The target was a bacterial baseplate protein, and the binder was a nanobody, a single antibody domain with three binding loops (CDR1 to CDR3).

Target sequence: MEDFLGRGLAHPLRLDPEDERLQLVSGEESIAQSIRLILKTRPGERITRPDFGCAVEDLLFGPLNTVTLSRMENRVKEALRRFEPRILVEEVTARVRGAGGCVLVEVVYRIRRTNSRHNLVYPFYLEER

Starting nanobody: QVQLVESGGGLVQAGGSLRLSCAASGRTDDINDVGWFRQAPGKEREIVGAINVFSGKTYYADSVRGRVTISRDYAQNTVYLQMNSLKPEDTAVYYCAAVEYSPFDLSKFPRGVAYWGQGTQVTVSS

Residues are numbered sequentially along each chain, not by an antibody scheme. The site on the target combined a helical face, bearing E28, E29, A32 and R36, with strands that included T93, R95, L104, E106 and the stretch from R117 to P123.

All structures and effects on binding were computed, and none was measured. Each round made one or two swaps in the template, meaning the best design up to that point.

## Round 1: D33M+E100Q

With D33M+E100Q, the nanobody was predicted to bind more tightly, and it became the template. Position 33 in CDR1 made no lasting target contact before or after. In CDR3, E100 had formed a backbone hydrogen bond to target R36, whereas Q100 packed against it. The binder shifted, bringing its Y101 and F104 onto target H118 and its V113 onto target E29, while its N32 left target N119. Both swaps removed a negative charge, but their contributions could not be separated here.

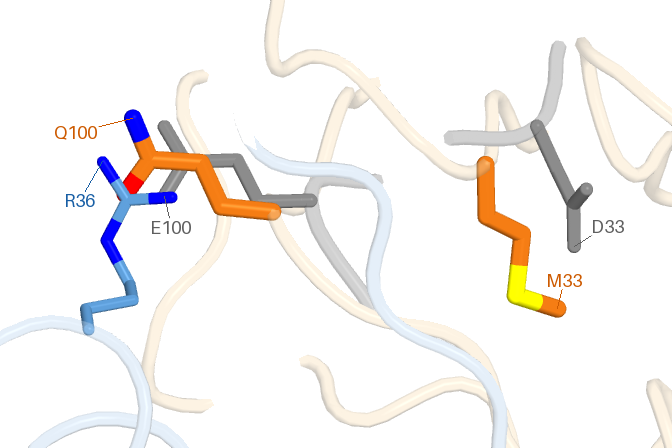
D33M+E100Q near target R36, with old side chains gray, new ones orange and target residues blue. The close-ups each come from a single predicted structure, whose polar contacts are dashed; the discussion ignores those that don't recur across predictions.

## Round 2: Y101E

Y101E was predicted to bind far more weakly and was dropped. The CDR3 tyrosine had rested against target E28, E29, A32 and H118, and with glutamate the binder could not be placed reliably. Losing the ring while bringing a negative charge toward two target glutamates was a likely cause.

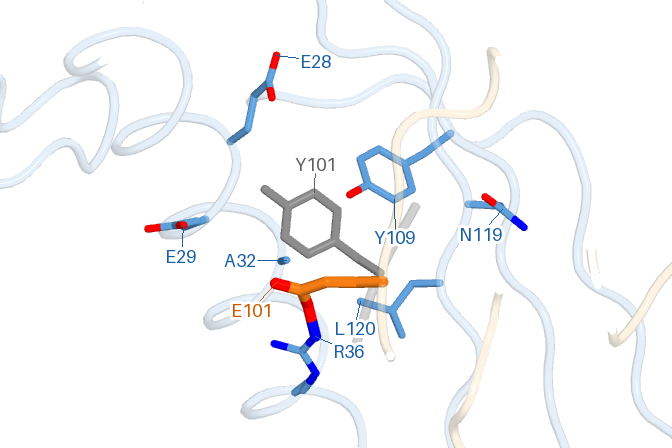
Y101E among target E28, E29, A32 and L120.

## Round 3: N32V+S102Y

For N32V+S102Y, predicted binding was much weaker, so the template stood. N32 in CDR1 had hydrogen-bonded to the backbone of target V121, and S102 in CDR3 had paired backbone to backbone with target N119. No dependable complex emerged. Valine lacks a hydrogen-bonding side chain, and tyrosine may have crowded the backbone pairing, so either could have been responsible.

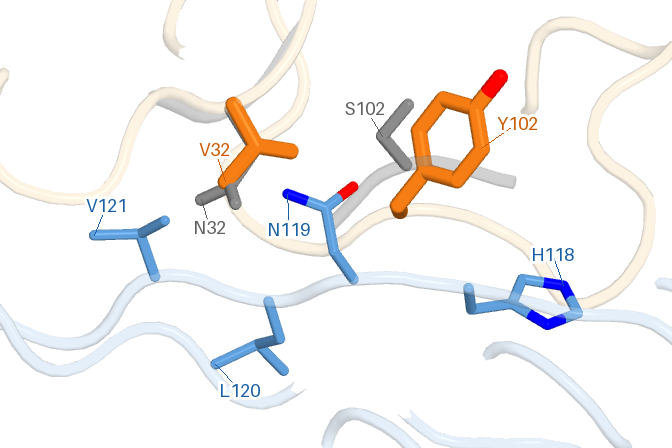
N32V+S102Y laid onto the earlier design's pose, beside target H118, N119, L120 and V121.

## Round 4: G112A

The G112A variant was predicted to bind more weakly and was set aside. Neither residue at this CDR3 position held a target contact, yet the binder moved. Its D30 lost a salt bridge to target R36 and its V113 left target E29, although CDR2 gained contacts with target T93, R95 and E106. Glycine may have allowed a loop shape that alanine disfavored.

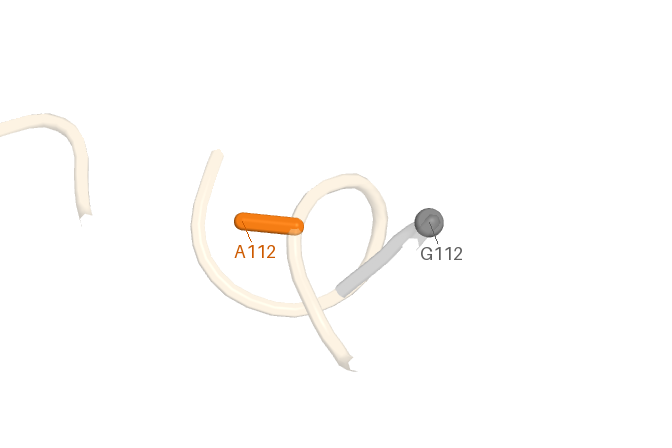
G112A with the old binder laid onto the new pose and no target residue near enough to draw.

## Round 5: Y101Q+P103H

Y101Q+P103H gave a design expected to bind far more weakly, and neither swap was kept. Binder Y101 had covered the target helix and, together with P103, touched target H118. The variant's placement was uncertain. It gave up both an aromatic ring and proline's backbone restraint, and either loss might have mattered.

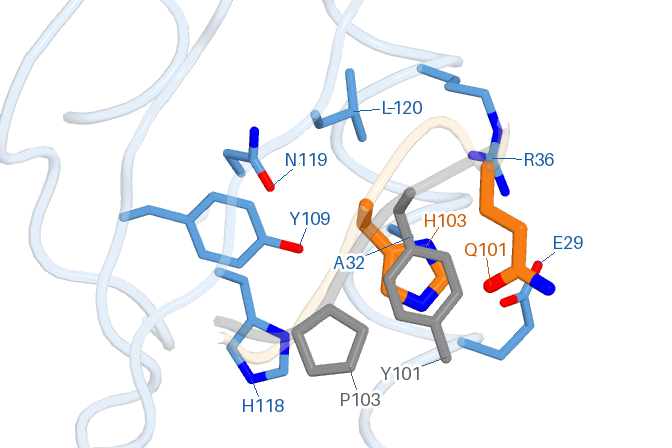
Y101Q+P103H near target E29, A32 and H118.

## Round 6: S102I

S102I alone was predicted to bind much more weakly, leaving the template unchanged. Serine had joined the CDR3 backbone to that of target N119, whereas isoleucine yielded no trustworthy arrangement. Backbone pairing draws two chains close together, which probably left little room for a larger, branched side chain.

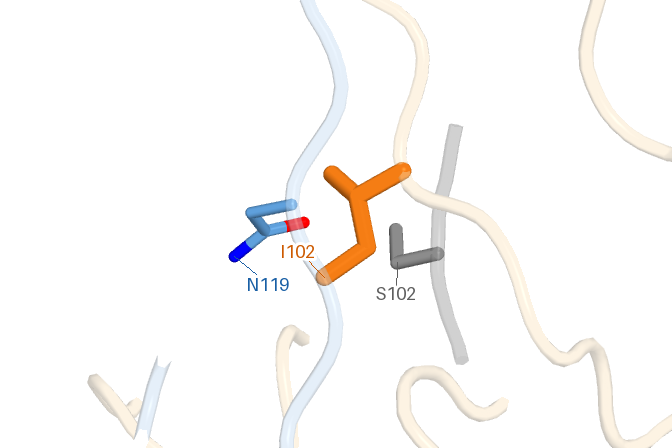
S102I beside target N119.

## Round 7: Y101H

Y101H was predicted to bind more tightly and was carried forward. Histidine kept the packing on target E29 and A32, gave up E28 and H118, and reached L120. As the binder resettled, its N32 exchanged a hydrogen bond to target V121 for bonds to N119, and its N52 bonded to target E106. Histidine, unlike glutamate or glutamine, preserved a flat aromatic ring, and its smaller size may have let neighboring residues sit better.

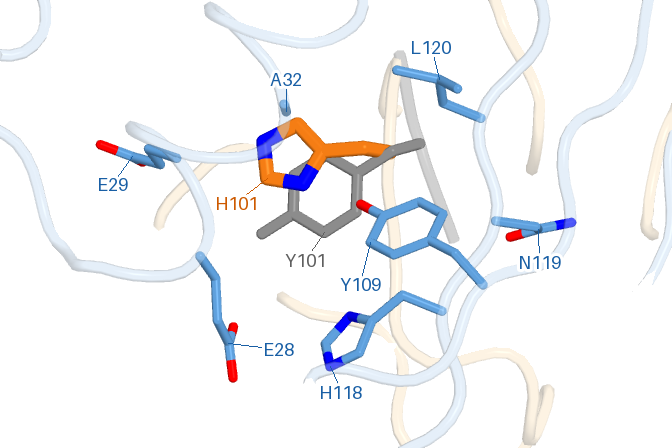
Y101H among target E28, E29, A32, H118 and L120.

## Round 8: S55G

After S55G, the nanobody was predicted to bind far more weakly, and serine was retained. This CDR2 position had no persistent target contact in either form, but neighboring binder F54 lost its backbone hydrogen bond to target R95. Glycine may have loosened the loop, though the contacts hardly explained so large an effect.

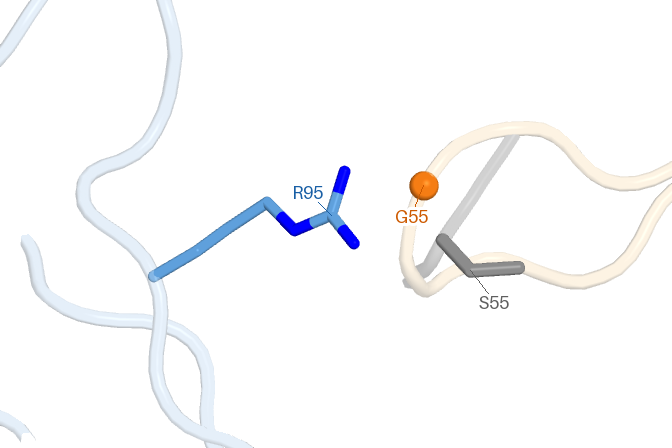
S55G near target R95, with the old binder laid onto the new pose.

## Round 9: S102N+V113Y

S102N+V113Y was predicted to bind far more weakly and was discarded. In the template, S102 hydrogen-bonded to target H118 and N119, while V113, also in CDR3, leaned on target E29. The variant found no convincing position. Both side chains grew, and crowding at 102 would agree with round 6, but the tyrosine could also have contributed.

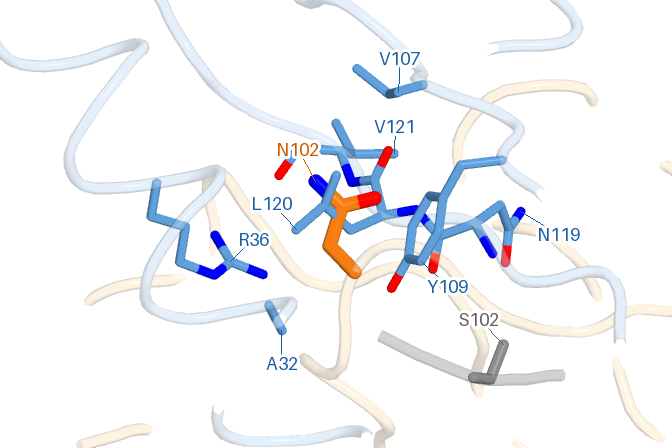
S102N laid onto the earlier design's pose, near target N119, L120 and V121.

## Round 10: N32L

N32L left predicted binding about the same and was not adopted. Asparagine had hydrogen-bonded to target N119 and packed against L120 and V121. Leucine simply lay against target N119 and L120, and binder S102 also lost a hydrogen bond to N119. Nonpolar packing apparently made up for the missing polar contacts.

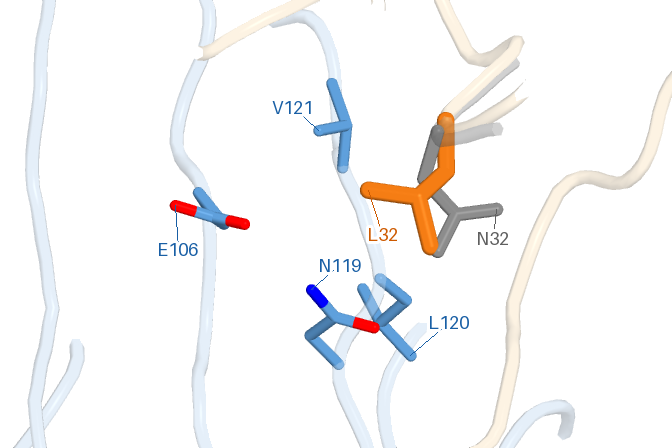
N32L beside target E106, N119, L120 and V121.

## Round 11: Q100L+S102N

The pair Q100L+S102N was modelled as binding much more weakly, so the template remained. Binder Q100 had by then formed a backbone hydrogen bond to target R36, while S102 held target H118 and N119. No reliable complex was obtained. The swap shared with round 9 cast suspicion on S102N, although it was never tested alone.

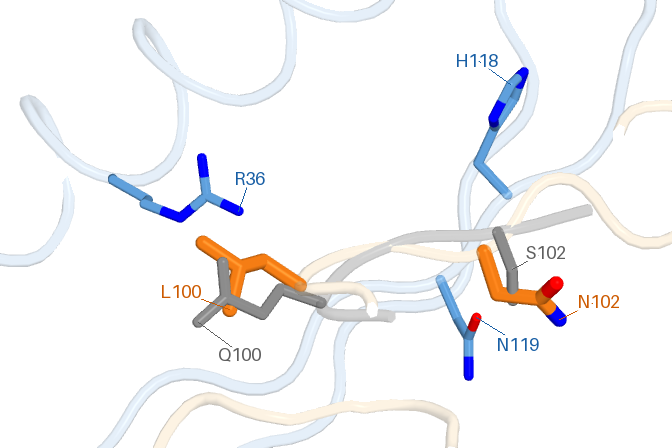
Q100L+S102N near target R36, H118 and N119.

## Round 12: S102Y+V113T

With S102Y+V113T, the design was predicted to bind far more weakly and was not kept. The binder's serine had bonded to the target strand and its valine had touched target E29, but the new contacts were too uncertain to read. Threonine is about the size of valine, making the bulky tyrosine the likelier, though unproven, cause.

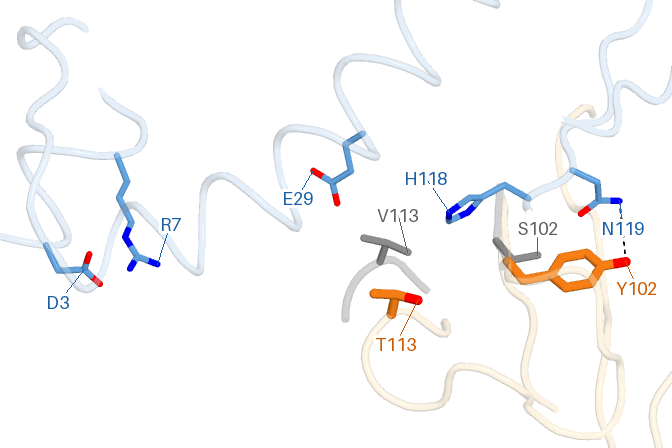
S102Y+V113T with target E29, H118 and N119.

## Round 13: Y115G

Y115G was predicted to bind much more weakly, and tyrosine stayed. Neither side chain at this position near the end of CDR3 engaged the target steadily. Even so, binder D30 lost its salt bridge to target R36, binder N32 left target L120, and binder H101 left target E29, while binder R111 gained a contact with target V25. The tyrosine may have supported the loop from within the nanobody.

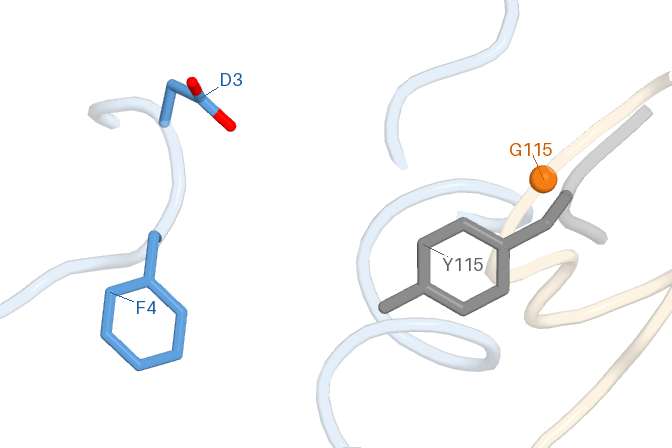
Y115G near target D3 and F4.

## Round 14: D30F

The D30F variant was predicted to bind more tightly and became the template. Aspartate in CDR1 had formed a salt bridge with target R36 and touched P123. Phenylalanine packed against both and also reached target Y122, while binder H101 gained target E28. An aromatic ring can lie against arginine, tyrosine and proline, and this broader contact apparently outweighed the lost charge pair.

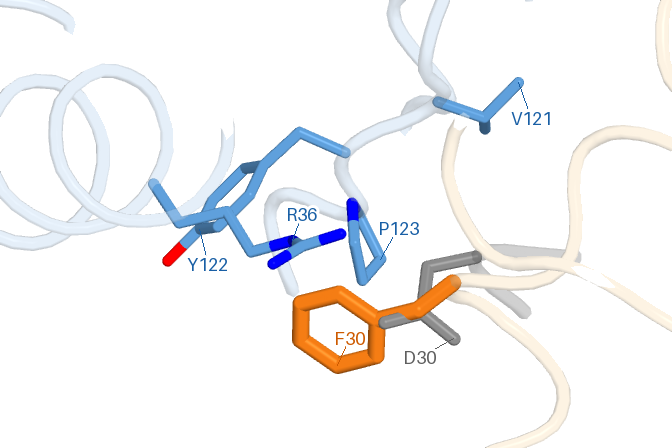
D30F among target R36, V121, Y122 and P123.

## Round 15: Q100E

Q100E, which restored the starting residue, was predicted to bind about equally well, so glutamine remained. Both residues hydrogen-bonded to target R36 through their backbone, which probably explained why charge mattered little. This hinted that D33M had contributed in round 1, but the template had since changed.

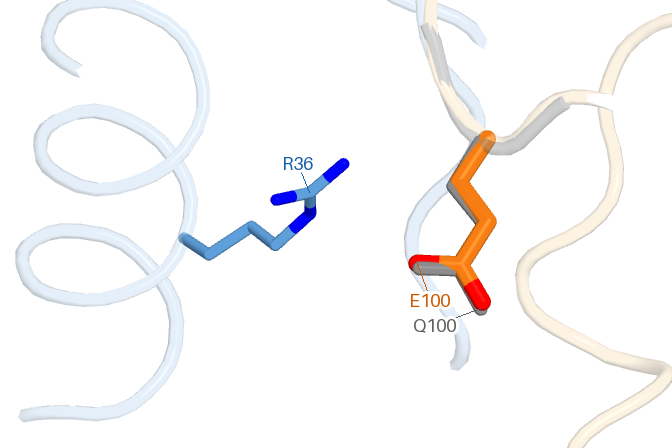
Q100E beside target R36.

## Round 16: S102R+P103Y

S102R+P103Y was predicted to bind far more weakly and was dropped. The serine had bonded to target H118 and N119, and the proline had rested on H118. With two large replacements, the binder had no credible placement. Crowding against the target strand was plausible, but neither swap was isolated.

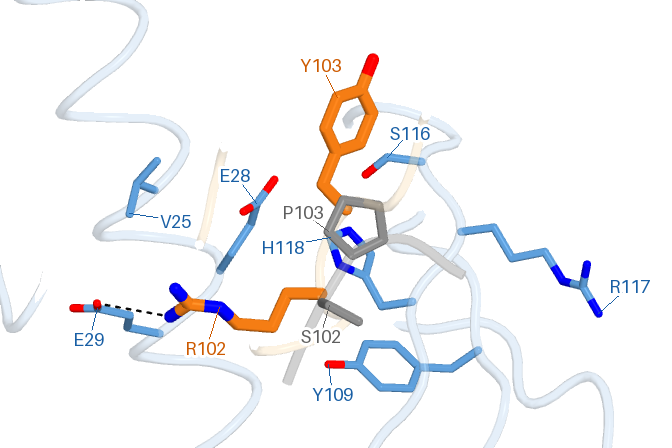
S102R+P103Y near target E28, E29, R117 and H118.

## The resulting design

The best design came from round 14 and carried D30F+D33M+E100Q+Y101H. It was predicted to bind far more tightly than the starting nanobody, with a confidently modelled interface.

Final sequence: QVQLVESGGGLVQAGGSLRLSCAASGRTDFINMVGWFRQAPGKEREIVGAINVFSGKTYYADSVRGRVTISRDYAQNTVYLQMNSLKPEDTAVYYCAAVQHSPFDLSKFPRGVAYWGQGTQVTVSS

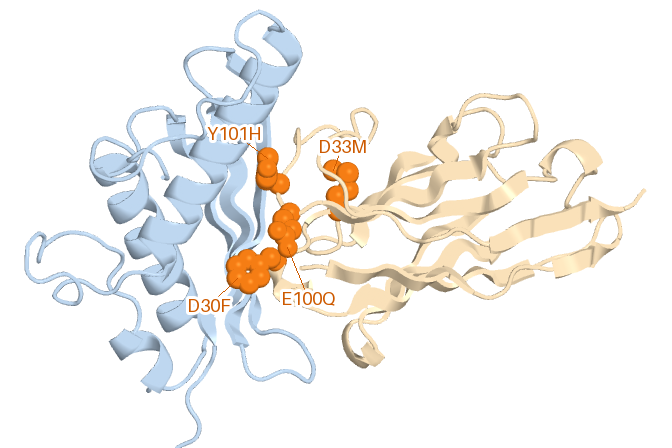
The final complex, with the target pale blue, the binder pale orange and side chains that differ from the start as orange spheres.

The predictions favored a binder whose S102, P103 and F104 lay along target R117 to N119, held partly by backbone hydrogen bonds. Position 102 appeared to need a small side chain, since every design that enlarged it fared far worse. Rings were favored at 101, where histidine met the target helix, and at 30, where phenylalanine covered target R36, Y122 and P123. Position 32 accepted asparagine or leucine, and 100 accepted glutamine or glutamate. Binder F54 spread across the target strands and binder D29 paired with target R97, although these, like F104, were never varied.

The predictions argued against bulk at binder position 102 and an acid at 101. They also favored keeping the binder's S55, G112 and Y115, which seemed to shape the loops without holding the target themselves.